Fitting a helical minibinder to a TauD/TfdA-like protein

A binder must cover greasy side chains without leaving nearby charges stranded from water. This site, on a TauD/TfdA-like domain-containing protein from Micrococcales, posed that problem with aliphatic and aromatic residues lying close to arginine, lysine and acidic groups. All structures and binding effects described here were computed, not measured, and may be mistaken.

Target sequence: MAEQRGWADDIVAPPTGASLWFQDLESRLQFQAEQLGLVPVENRRGQSHVSRLRPTTPQEAHPASLSAQVGLGQQPLHTDGAHLRTVPDYVVMWSETTNSTPTRVWHPRRALSSSDQSGVFIVRSGRETWLSPAHDGGGLRFDPGCMSPCDAFARRTARILQDPPPDEVHEIRWDTPWKVLVLANRQVLHGRAAVIDGDQERTLGRVAYYKAGAR

Starting binder, with two helices and 72 residues: SEEIIEDIIAILNMVLDDLIEYDGELKADEKNGKGTPATKKRRKELKFAIKKMKEEIARLEKRLRKLREKSQ

The predicted pose of the binder on its target:
């Protein structure tokens, strides 16, 4: 309990939902989330708000994804939706089955310095680029897959965010079926660990939310 | 912060409601003679998940109460 105090602020209920969920969960999450002032993030036009995350090789991966860059290797710690003009506030992930490849989560304990906060990155979103620091309204925006540092402060910030103290990184194991992980996406960085041999077929469901009226 | 904890609790309650509803559907299947060994296994998994989700929500609610007391 005490060892996960900062963790509990940002994380994670233990396990599981049902296979029926992949259709009903989307509908319910959208409807009930609107009642709570949570707006689901659009993944693609005409598509479900739920993403299915499967380990892929670079050739199989969506070109703009981290999987296109790292394949089955460890994903760098990142913010989901860092390429969006507004970073999603919450990410919900779940798995019907167990697997041995954990999700890494890090809540940076130390606030970024004023100079670290002033560092500028180029953010790439499809064909568009724009400039942003590694934060968004007091929360984090960081994804080395779509953000490149433009100055010395940003390079330092990127090194800090890519090299967390090992004892501050939590590994969420998918060790019970139907486990659910809720991330305060703007307060933590997360990433899939390197895919353990035999887990190439694992699939996680994911949906992200904006909190309405927070901006 | 209190707002983040409130939002996480709300999200977890939405998930909890879905778990409970699904277990109820499987319970109905068993009563209607449509239960299988897979149904029984899935119900055991859901009951465990429901229990753990309730425990986690309670822990977060306790954390939220402490934060509210600290702030006034």
């Amino acid at each position: 309990m005490a060892e996960q105090r900062g963790w509990a602020d940002d994380i994670v209920a233990p396990p599981t939902g049902a296979s029926l969920w992949f259709q009903d969960l989307e509908s319910r999450l959208q409807f009930q989330a609107e009642q709570l002032g949570l707006v689901p993030v659009e993944n693609r036009r005409g598509q479900s708000h739920v993403s299915r995350l499967r380990p892929t090789t670079p050739q199989e991966a969506h070109p703009a994804s981290l999987s296109a860059q790292v394949g089955l290797g460890q994903q760098p710690l990142h913010t989901d939706g860092a390429h969006l003009r507004t970073v999603p506030d919450y990410v919900v992930m779940w798995s019907e089955t167990t697997n041995s490849t954990p999700t890494r989560v890090w809540h940076p304990r130390r606030a970024l310095s004023s100079s670290d906060q002033s560092g500028v990155f180029i953010v790439r979103s499809g064909r568009e680029t724009w400039l942003s620091p590694a934060h968004d309204g007091g929360g984090l925006r960081f994804d080395p897959g779509c953000m490149s540092p433009c100055d010395a402060f940003a390079r330092r910030t990127a090194r800090i965010l890519q090299d967390p103290p090992p004892d501050e990184v939590h590994e969420i194991r998918w060790d019970t079926p139907w486990k659910v992980l809720v991330l305060a996406n703007r307060q933590v960085l997360h990433g899939r660990a390197a895919v353990i041999d035999g887990d190439q077929e694992r699939t996680l469901g994911r949906v992200a939310y904006y909190k309405a009226g927070a901006r | 912060s209190e707002e983040i904890i409130e939002d996480i609790i709300a999200i977890l309650n939405m998930v909890l409601d879905d778990l409970i509803e699904y277990d109820g559907e499987l319970k109905a299947d068993e009563k209607n003679g449509k239960g299988t060994p897979a149904t029984k296994k899935r119900r055991k998994e859901l009951k465990f998940a429901i229990k753990k989700m309730k425990e986690e929500i309670a822990r977060l609610e306790k954390r939220l109460r402490k934060l509210r007391e600290k702030s006034q």

Each mutant was built on, and compared with, the best design so far. Residues belong to the binder unless identified as the target's.

The first mutant, I4R/L12N, was expected to hurt greatly. I4 had rested against target Q187, and L12 had grazed target V182. Both nonpolar side chains became polar, but the mutant could not be placed reliably, so its contacts were unknown.

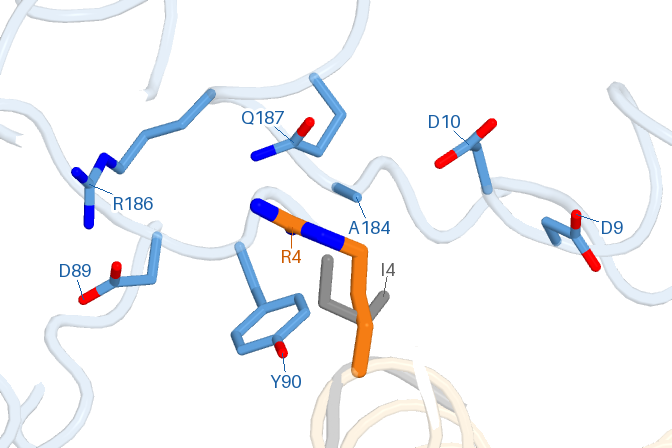
I4R, overlaid on the earlier pose near target Y90 and Q187, with the old side chain gray, the new one orange and target residues blue. Throughout, dashed lines are the polar contacts of just the one model drawn; the text goes by what most predictions agree on, which may be fewer bonds.

I5Y/D7N/R59M was computed to be unfavorable. D7 had hydrogen-bonded to target Y90 and formed a salt bridge with target K211, while I5 and R59 had no lasting partners. Removing D7's charge was a plausible cause, although the mutant's position was too uncertain to tell.

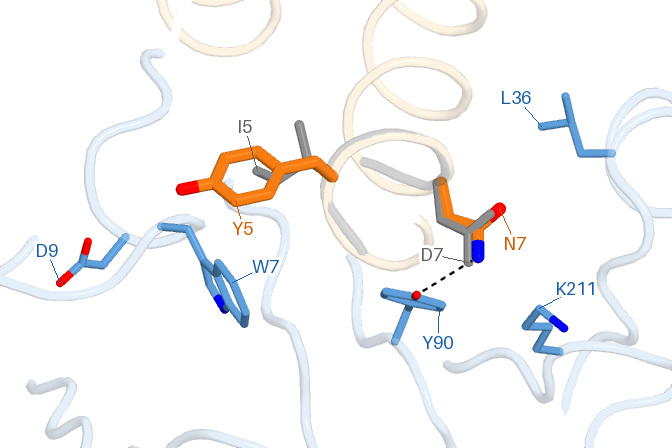
D7N and I5Y, with target W7, D9, L36, Y90 and K211.

E45D/E56D/L60N made little predicted difference. The shorter D45 still reached target P177 but lost the hydrogen bond to target W178, and D56 lost contact with target P14. Position 60 stayed clear of the target. As the binder shifted, D18 gained a hydrogen bond to target Q32, perhaps compensating.

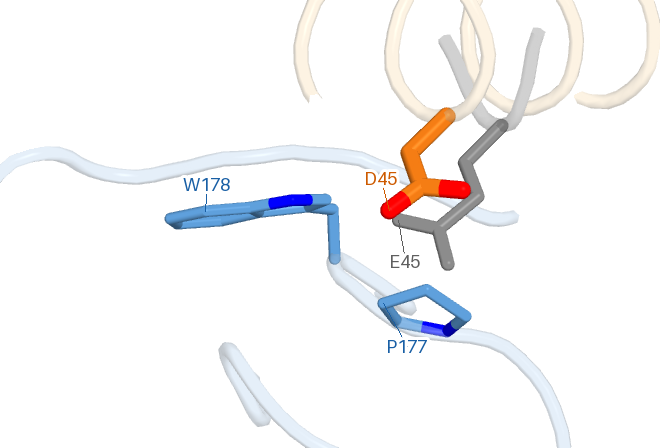
E45D beside target P177 and W178.

D17N/R42K/F48A was expected to help and was carried forward. K42 lay against target W178, which arginine had only brushed, and N17 came just within reach of target Q32. A48 gave up phenylalanine's contact with target T176, and R63 lost its salt bridge to target D9. The gain could not be assigned to one edit.

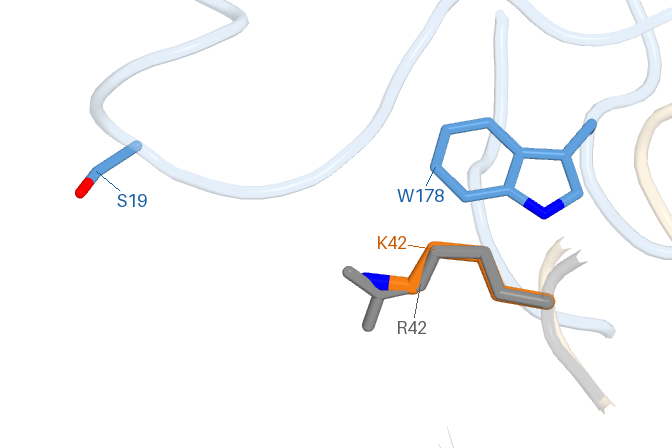
R42K near target S19 and W178.

For D7E/K42R, the computed effect was strongly unfavorable. E7 kept aspartate's interactions with target Y90 and K211, while R42 again only skimmed target W178. The longer acid may have displaced the helix, or lysine may have fitted better, but the contacts did not explain so large a loss.

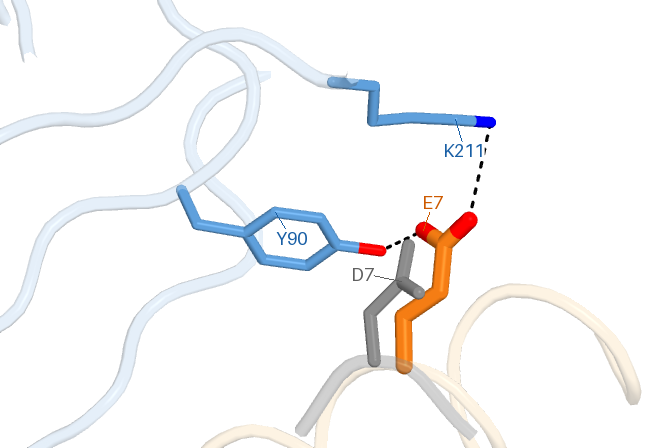
D7E beside target Y90 and K211.

A10V/E56V was expected to hurt. Valine met target L36 as alanine had, and V56 removed a like-charge encounter with target D10. Neither contact explained the result, though valine's branched side chain is generally less suited to helices.

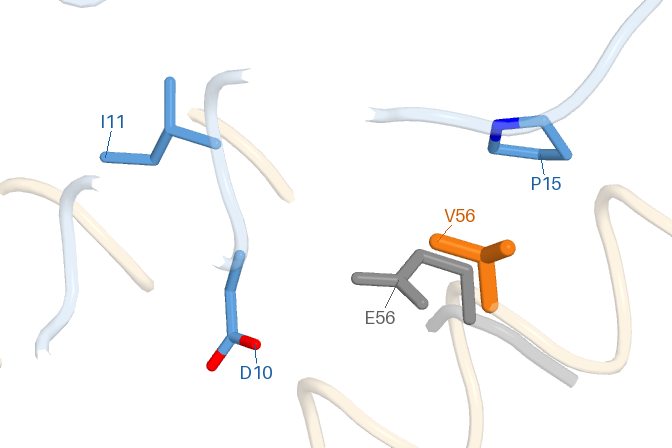
E56V near target D10, I11 and P15.

The computation judged E45N/K52A unfavorable. N45 retained target P177 but lost the hydrogen bond to target W178. A52 lightly met target P14, P15 and T16, where lysine had made no lasting contact. The E45D mutant had lost the same bond without penalty, so that loss was an incomplete explanation.

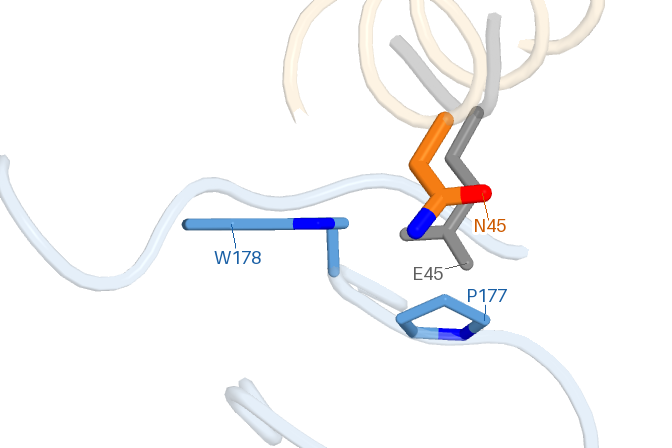
E45N beside target P177 and W178.

V15F/E21Q was computed to be favorable and became the best design so far. Valine had scarcely reached target V180, whereas phenylalanine nestled among target A18, L29, V92, W94 and V180. Q21 surrendered a salt bridge with target R28. The ring probably filled a nonpolar hollow well enough to outweigh that loss.

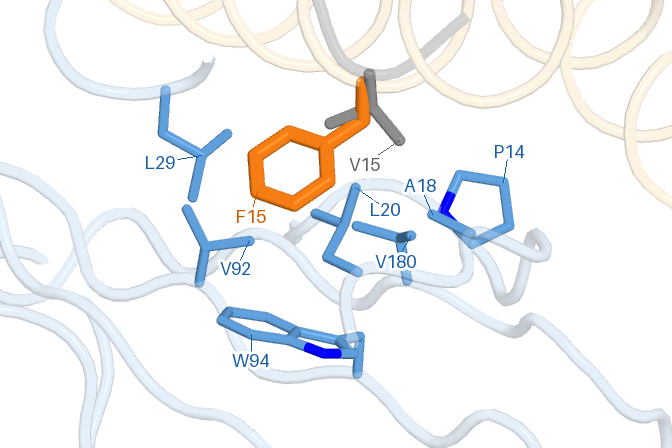
V15F among target A18, L29, V92, W94 and V180.

L12Y/Y22F was expected to help, and both edits were kept. Leucine had contacted target A13 and V182; tyrosine lay across target V180 and V182 and hydrogen-bonded to the latter's backbone. F22 retained target W178 and added target W21. Tyrosine's combination of ring and hydroxyl plausibly suited a nonpolar strand with an available backbone group.

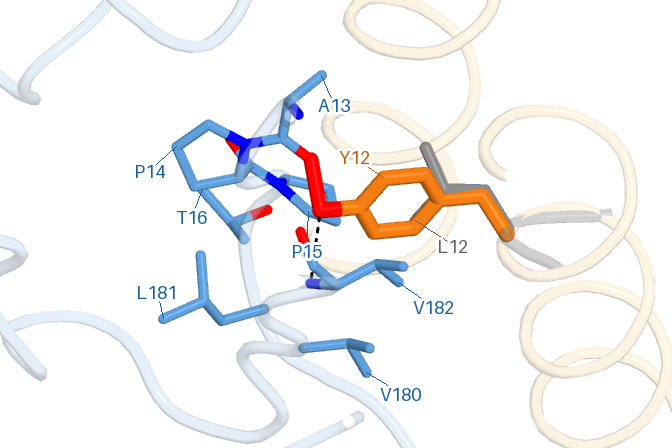
L12Y beside target V180, L181 and V182.

With E3L/I8M/R63M, the prediction was essentially unchanged. M8 covered target Y90 and V182 just as isoleucine had. Position 3 still only grazed target Y90, and position 63 remained uninvolved.

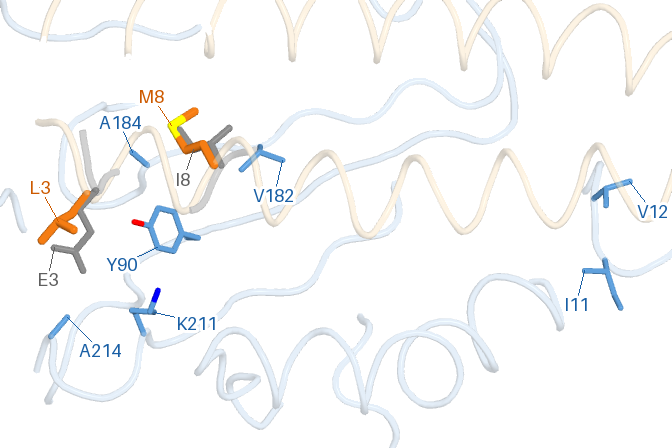
I8M and E3L near target Y90, V182 and K211.

K52I/R59W was computed to be unfavorable. Neither residue at position 52 held a target contact, and W59 lost the salt bridge that R59 had by then formed with target D9. Exposing two hydrophobic side chains without burying either may have been costly.

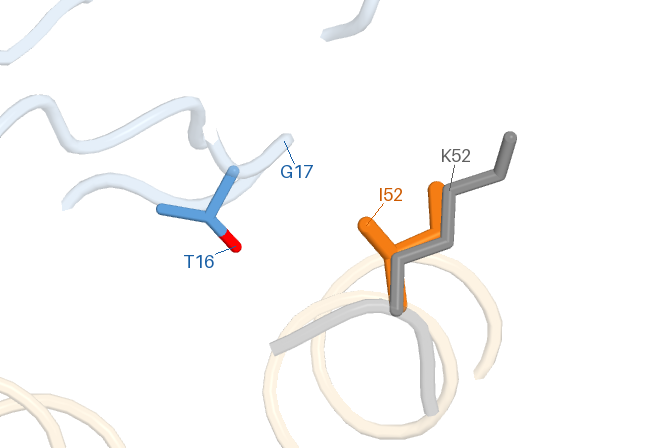
K52I near target T16 and G17.

L19N/K52R was expected to hurt badly. Leucine had lightly touched target W178, whereas N19 hydrogen-bonded to the backbone of target S19 and L20. R52, previously an unengaged lysine, bonded to target T176 and the backbone of target P177. The binder shifted, and these new bonds may not have repaid the cost of stripping water from polar groups.

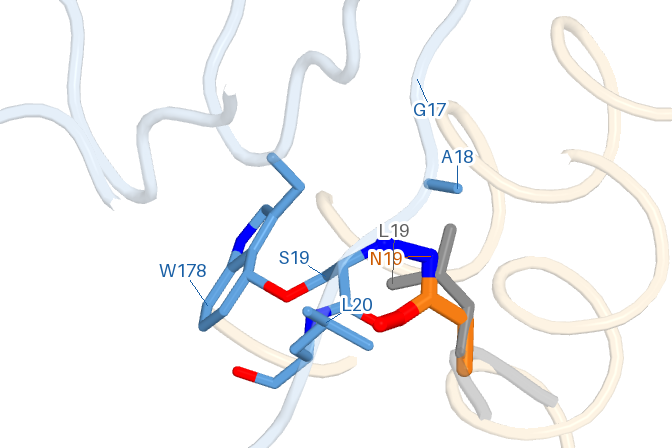
L19N near target A18, S19, L20 and W178.

D18N/R59F was computed to be roughly neutral. N18 exchanged a salt bridge with target R28 for hydrogen bonds to target R28 and Q32, and moved from target L29 to W21. F59 lost the salt bridge with target D9. Neither charge pair appeared essential.

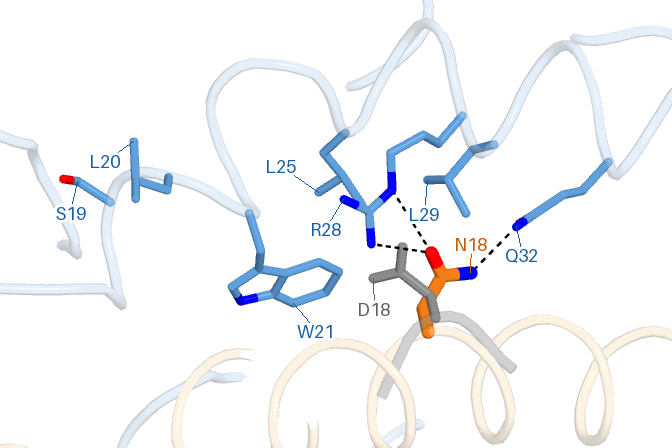
D18N among target W21, R28, L29 and Q32.

L46Q/E56Y proved highly unfavorable in the computation. Q46 left target W178 for A18. Y56, replacing a glutamate that had grazed target A8, spread over target D10, A13, P14 and P15 and bonded to the backbone of target D10. Meanwhile F15 lost target W94, F22 lost target W178 and E45 lost target P177, suggesting that the shifted binder had sacrificed its central packing.

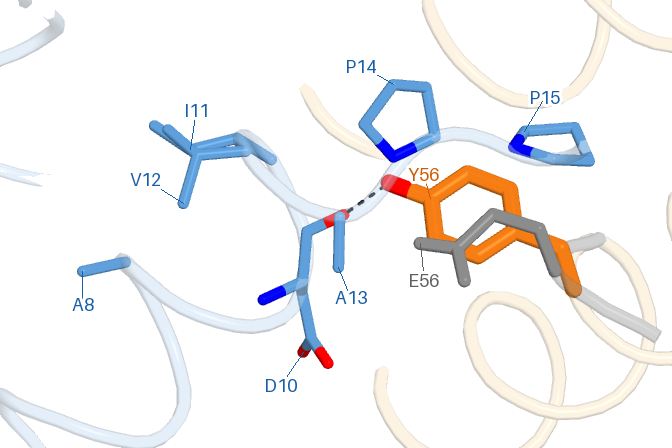
E56Y near target D10, A13, P14 and P15.

D18I/D29L was expected to help and was retained. I18 gave up aspartate's salt bridge but fitted against target L25, R28 and L29, while Q21 gained a hydrogen bond to target R28. The binder's new L29 brushed target A8 and V12, where aspartate had been idle, and F22 reached target W7. Since the mutant with polar N18 had brought no gain, nonpolar packing was a likely contributor.

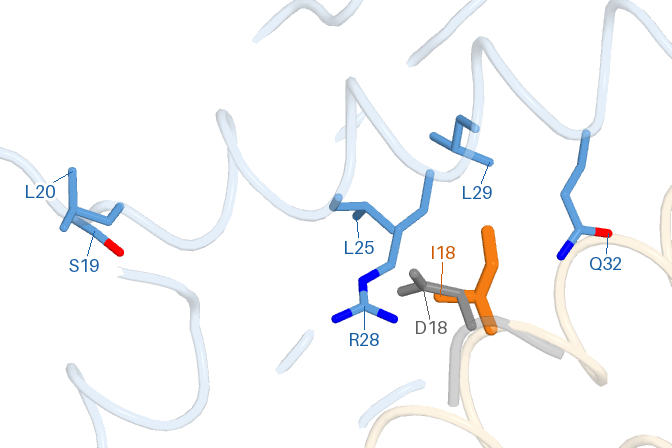
D18I among target L25, R28, L29 and Q32.

I11M/K34R was expected neither to help nor to hurt. M11 kept isoleucine's contacts with target L38, Y90 and V182 and added target Y209. In the binder's loop, R34 paired with target D9, whereas lysine had grazed target V12. These additions brought no evident benefit.

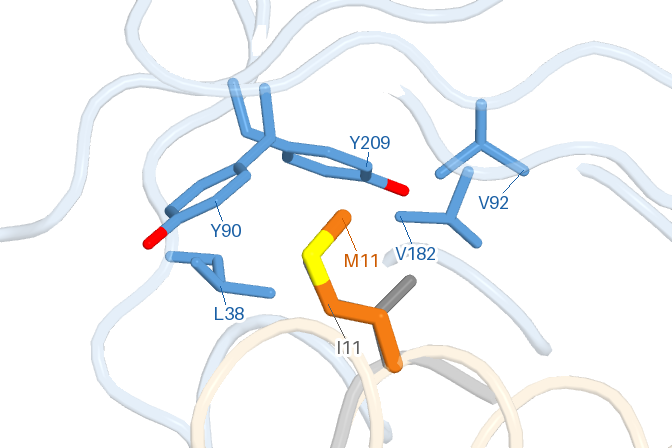
I11M among target L38, Y90, V182 and Y209.

The best design overall combined L12Y/V15F/D17N/D18I/E21Q/Y22F/D29L/R42K/F48A. It had a confidently modelled interface and was computed to be far more favorable than the start.

Final binder: SEEIIEDIIAIYNMFLNILIQFDGELKALEKNGKGTPATKKKRKELKAAIKKMKEEIARLEKRLRKLREKSQ

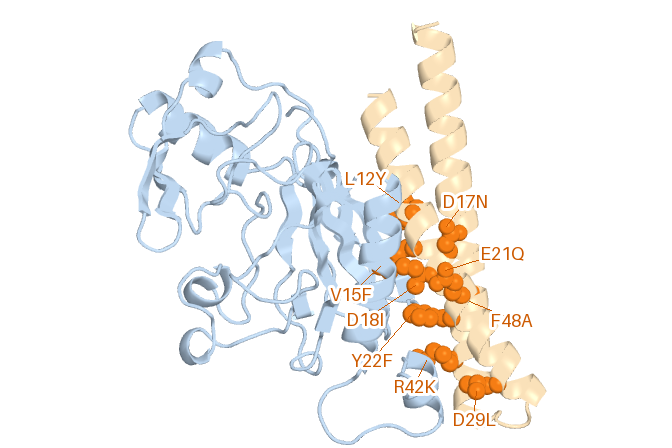
The final complex, with the target pale blue, the binder pale orange and side chains that differ from the start as orange spheres.

The predictions favored a continuous nonpolar face on the binder's first helix. Isoleucine or methionine served at positions 8 and 11, over target Y90 and V182. Tyrosine at 12 combined packing with a backbone hydrogen bond, phenylalanine at 15 filled the space by target V92 and W94, and M14 and I18 covered the helix bearing target L29. L19, F22 and L46 gathered around target W178.

Polar residues suited the margins: D7 by target Y90 and K211, N17 by target Q32, Q21 by target R28 and K42 by target E96. Although no edit was tested alone, the predictions argued against replacing D7, putting polar side chains at 19 or 46, adding hydrophobic groups that remained exposed, and gaining peripheral contacts at the expense of the nonpolar center.